Q: The target is a MaoC dehydratase-like protein from Actinomycetes, possibly a single domain of it: MNPHRSAALPEAGTALPGREFVVSRSDLIRYAGASRDYNPIHWSDRIARRSGLPGVVAHGMLTMSLAVRTVTEWAGPEATVVDYRASFANPVVVPDDDGVTLSVTATVAEHLGEDRIRFRLSVRLGDSKVLTKSYVVIQLRRAS

The starting binder is a nanobody, numbered sequentially along its chain: EVQLVESGGGLVQAGGSLRLSCVASGIDVEDALLAWYRQPPGNERDWVATIFNEWIRYADSVKGRFTVSRDNAKNTLYLQMNSLEPEDTATYYCWDLDRRIWGQGTLVTVSS

Where do they meet?

A: The binder's CDR1 and CDR2 lie against target S87 to P91, with CDR2 also reaching P54. Its framework meets target R50 to G52, and CDR3 touches N39, S51 and L53. All structures and binding effects here are model predictions, not experimental findings. Each mutant is compared with the template, the best design so far.

Q: What does T50->S do in the binder's CDR2?

A: It comes out behind in the prediction. T50 hydrogen-bonds to the backbone of target S51. Serine also has a hydroxyl, but the mutant has no reliably modelled pose, so its contacts cannot explain the setback.

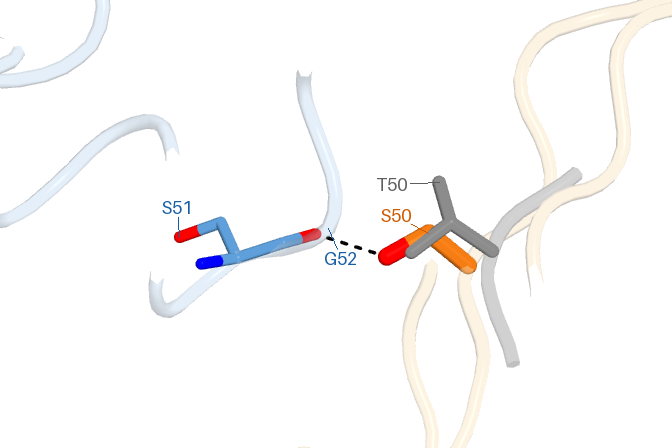
T50->S near target S51 and G52, with the old side chain gray, the new one orange and target residues blue. The close-ups each come from a single predicted structure, whose polar contacts are dashed; a bond that most other predictions lack is treated as absent in the text.

Q: And D31->F, in CDR1?

A: The prediction is about level. Aspartate hydrogen-bonds to target S87, whereas phenylalanine only grazes R85 and S87. Shedding a charge may offset the lost bond.

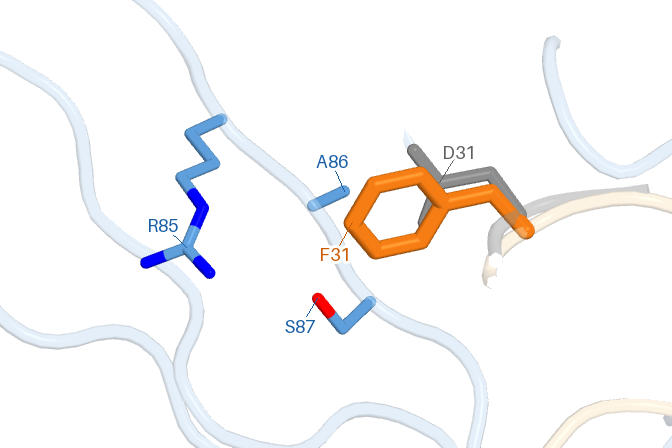
D31->F with target R85, A86 and S87.

Q: How does N53->W fare in CDR2?

A: This mutant comes out behind. N53 rests against target F88 and hydrogen-bonds to its backbone. Tryptophan may be too bulky here, though its pose is too uncertain to tell.

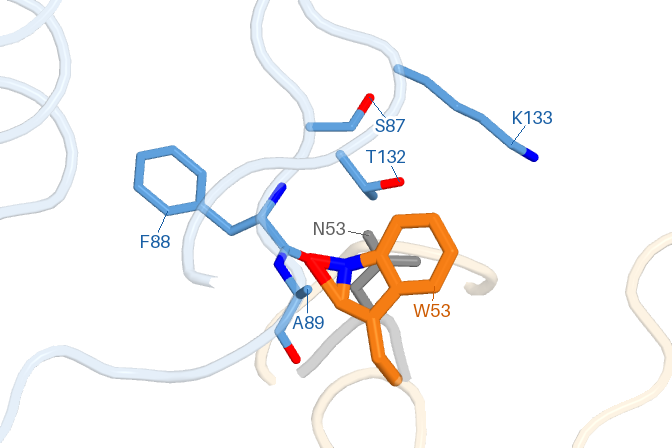
N53->W with target S87 to A89, T132 and K133.

Q: What about W55->Y in the same loop?

A: Tyrosine comes out ahead in the prediction and enters the template. Tryptophan packs against target L53, P54, N90 and P91. Tyrosine gives up N90, keeps the rest and hydrogen-bonds to the backbone of G52, while binder W47 gains contact with target R50. A ring that covers the prolines and offers a hydroxyl seems to suit this spot.

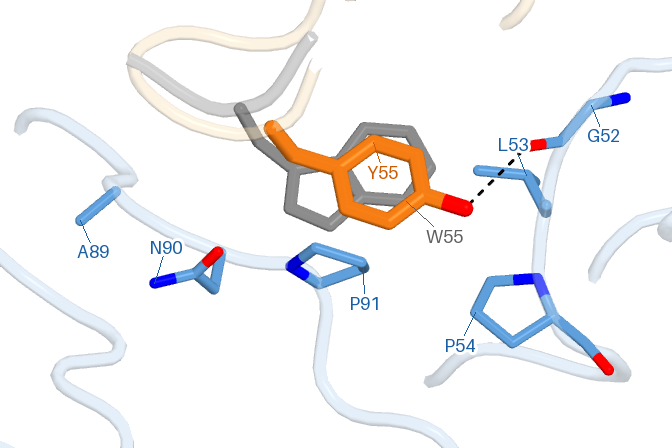
W55->Y with target G52 to P54 and A89 to P91.

Q: What happens with N53->M?

A: It falls far behind. Methionine touches target F88 and A89, as asparagine does in the current template, but loses the hydrogen bond to F88's backbone. Binder L97 also loses contact with target L53, so the longer side chain may unsettle the wider fit.

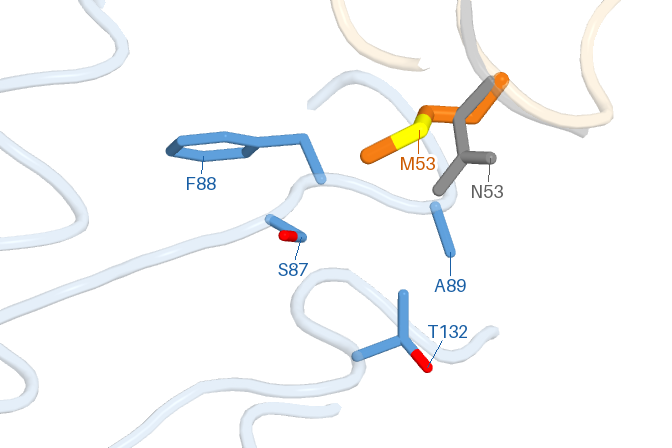
N53->M with target S87 to A89 and T132.

Q: And D31->H?

A: The prediction hardly moves. Histidine trades the hydrogen bond to target S87 for packing against F88 and T132, and binder N53 loses its bond to F88. Gains and losses may cancel, and D31 stays.

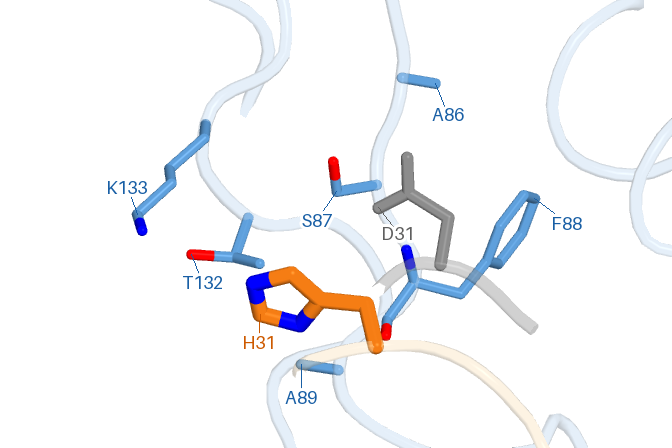
D31->H with target A86 to A89, T132 and K133.

Q: What does D98->H do in CDR3?

A: It comes out even with the template. Both residues hydrogen-bond to target N39 through their own backbone, which probably makes the side chain less important. Binder L97 loses contact with target L53 at no evident cost.

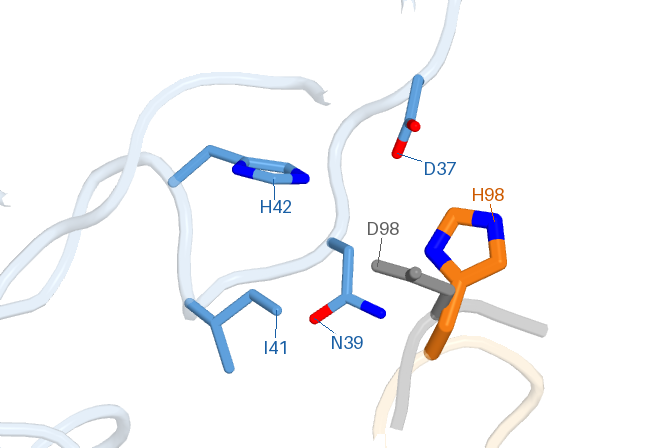
D98->H with target D37, N39, I41 and H42.

Q: How about D31->N?

A: The prediction puts it ahead, so N31 joins Y55 in the template. Asparagine keeps aspartate's hydrogen bond to target S87 and also packs against that residue. A neutral amide may pay less for leaving water than a carboxylate, while preserving the bond that phenylalanine and histidine lose.

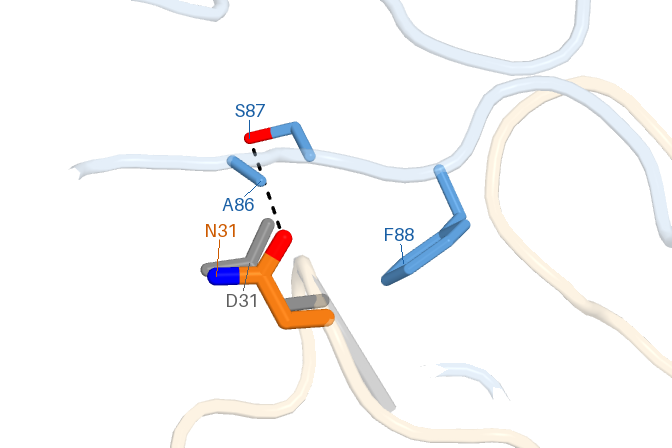
D31->N with target A86, S87 and F88.

Q: What comes of L97->I in CDR3?

A: The two are roughly tied. Isoleucine keeps the backbone hydrogen bond to target N39 and the packing against S51, but touches I41 in place of L53. That looks like an even exchange of hydrophobic neighbors, and leucine stays.

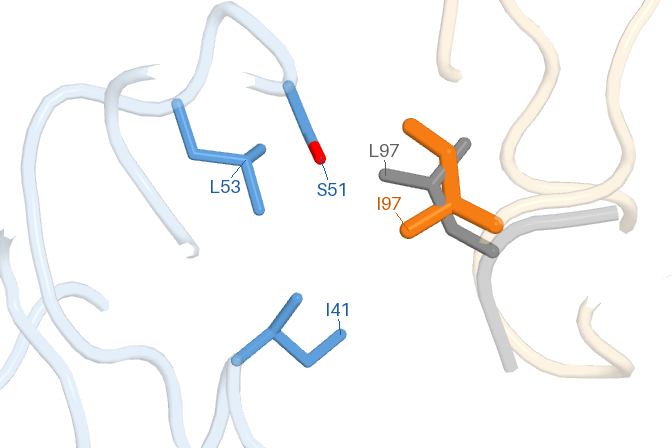
L97->I with target I41, S51 and L53.

Q: And N53->K?

A: Lysine comes out far behind in the prediction. Asparagine fits against target F88 and A89 and bonds to F88's backbone, but this mutant has no dependable pose. Length or charge could be responsible.

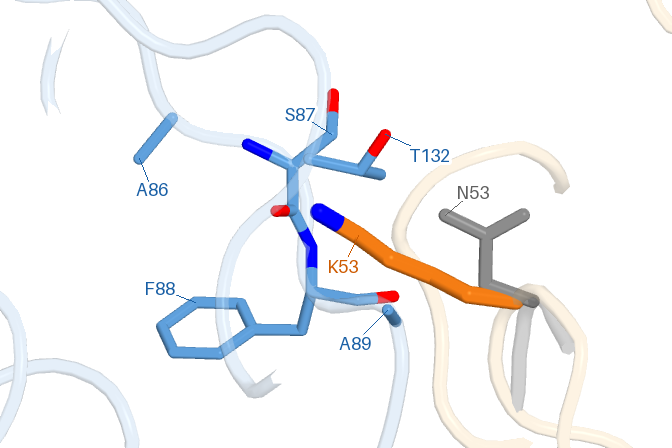
N53->K, laid onto the earlier design's pose, with target A86 to A89 and T132.

Q: What does F52->L do in CDR2?

A: It comes out far ahead and becomes the new template. Leucine packs against the same target residues as phenylalanine, F88, N90 and P91, and binder Y55 now reaches N90 too. The smaller, more flexible side chain may let the loop settle better, though so small a change in contacts does not fully explain the gain.

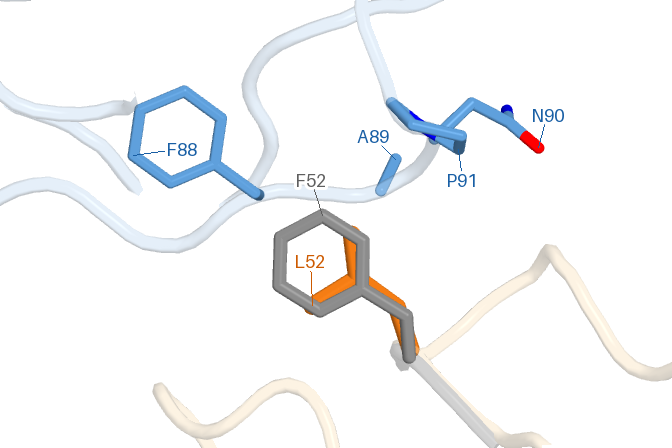
F52->L with target F88 to P91.

Q: How does L97->Y compare?

A: It is level in the prediction and is not kept. Tyrosine retains leucine's contacts, adds packing against target I41 and hydrogen-bonds to the backbone of S51. However, binder Y37 loses its bond to S51, and binder D98 its bond to N39. The ring seems to gain at its neighbors' expense.

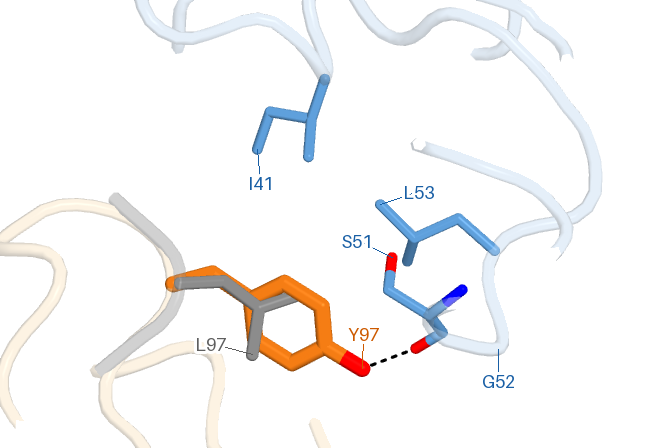
L97->Y with target I41 and S51 to L53.

Q: What about E30->P in CDR1?

A: There is little predicted difference, so E30 stays. Glutamate only brushes target S87 and K133, and proline makes no lasting contact. There was probably little to lose.

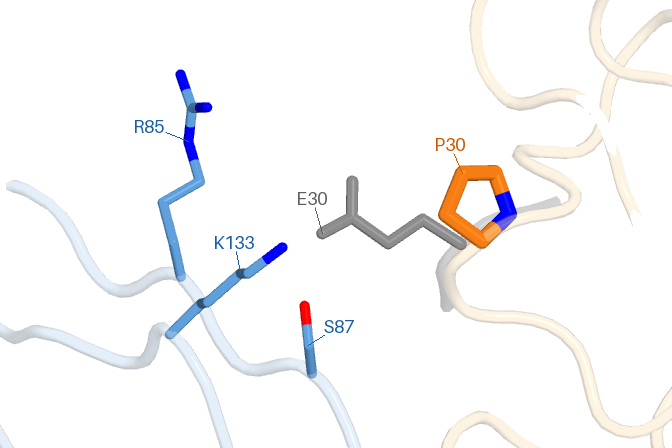
E30->P with target R85, S87 and K133.

Q: And R100->E in CDR3?

A: This also comes out even. Arginine and glutamate both pack against target N39, so the sign of the charge appears to matter little.

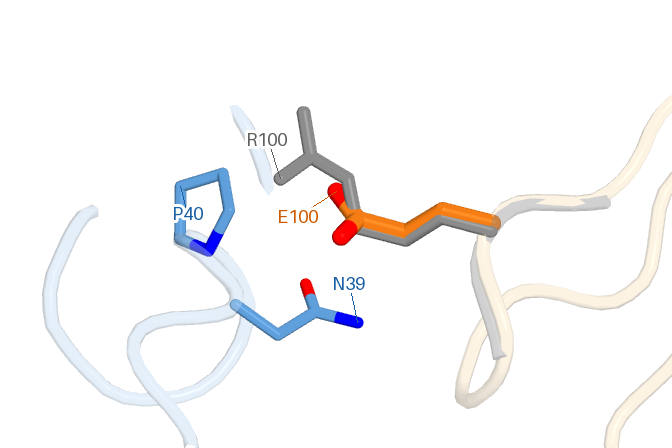
R100->E with target N39 and P40.

Q: What does T50->S do on the current template?

A: Again the prediction puts it behind. This time serine is modelled with the same hydrogen bond to target S51's backbone, so the contacts do not explain the loss. Threonine's methyl group may fill space or hold the hydroxyl steady.

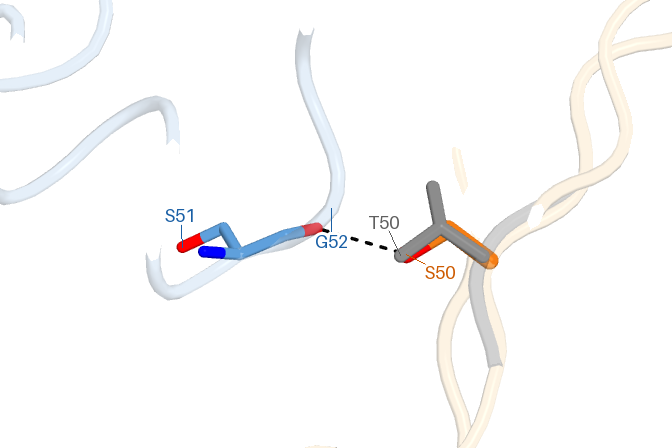
T50->S with target S51 and G52.

Q: How does R100->Q fare?

A: It is about even, and R100 remains. Glutamine keeps the packing against target N39 and adds a hydrogen bond to it. That bond may merely replace one with water.

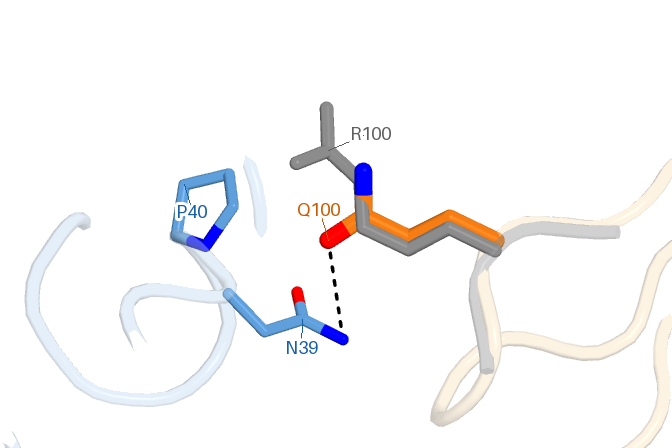
R100->Q with target N39 and P40.

Q: And N53->V?

A: Valine comes out level and is not carried forward. It loses the hydrogen bond to target F88 but packs against F88, A89 and T132, while binder L52 gains contact with A89. Since tryptophan, methionine and lysine all fall behind, compactness seems to matter more here than that bond.

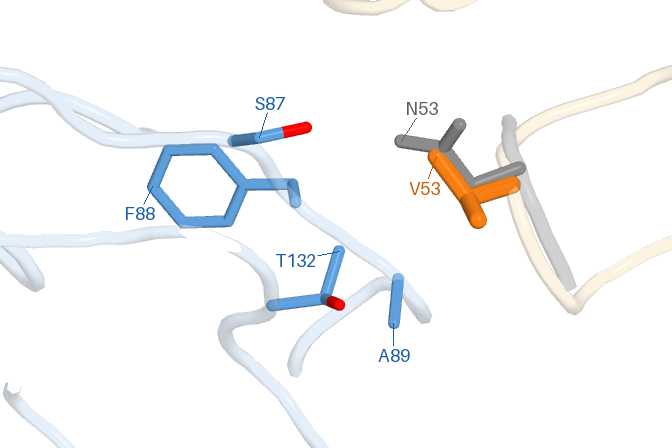
N53->V with target S87 to A89 and T132.

Q: Which design is best overall?

A: The one combining W55->Y, D31->N and F52->L. It comes out far ahead of the start in the prediction, with a confidently modelled interface.

Its sequence is: EVQLVESGGGLVQAGGSLRLSCVASGIDVENALLAWYRQPPGNERDWVATILNEYIRYADSVKGRFTVSRDNAKNTLYLQMNSLEPEDTATYYCWDLDRRIWGQGTLVTVSS

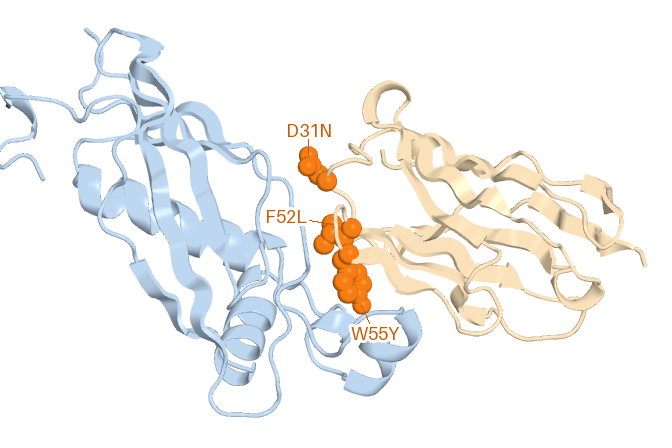
The final complex, with the target pale blue, the binder pale orange and side chains that differ from the start as orange spheres.

Q: What does this target want from a binder?

A: The predictions favor a close-fitting CDR2: leucine at 52 against target F88, N90 and P91, compact asparagine or valine at 53, and tyrosine at 55, covering P54 and P91 and bonding to G52's backbone. They also favor threonine at 50 for target S51's backbone, and neutral asparagine at 31 for target S87.

Binder Y37 and W47 also hold target S51, and binder E54 bonds to A89's backbone and forms a salt bridge with K129, though these positions are untested. Binder 97 and 98 meet target N39 through their backbone and, like 30 and 100, tolerate the substitutions tried without predicted gain.

The things to avoid, by these predictions, are long or bulky side chains at 53, serine at 50, and the larger original residues at 52 and 55. An added hydrogen bond alone does not guarantee stronger predicted binding.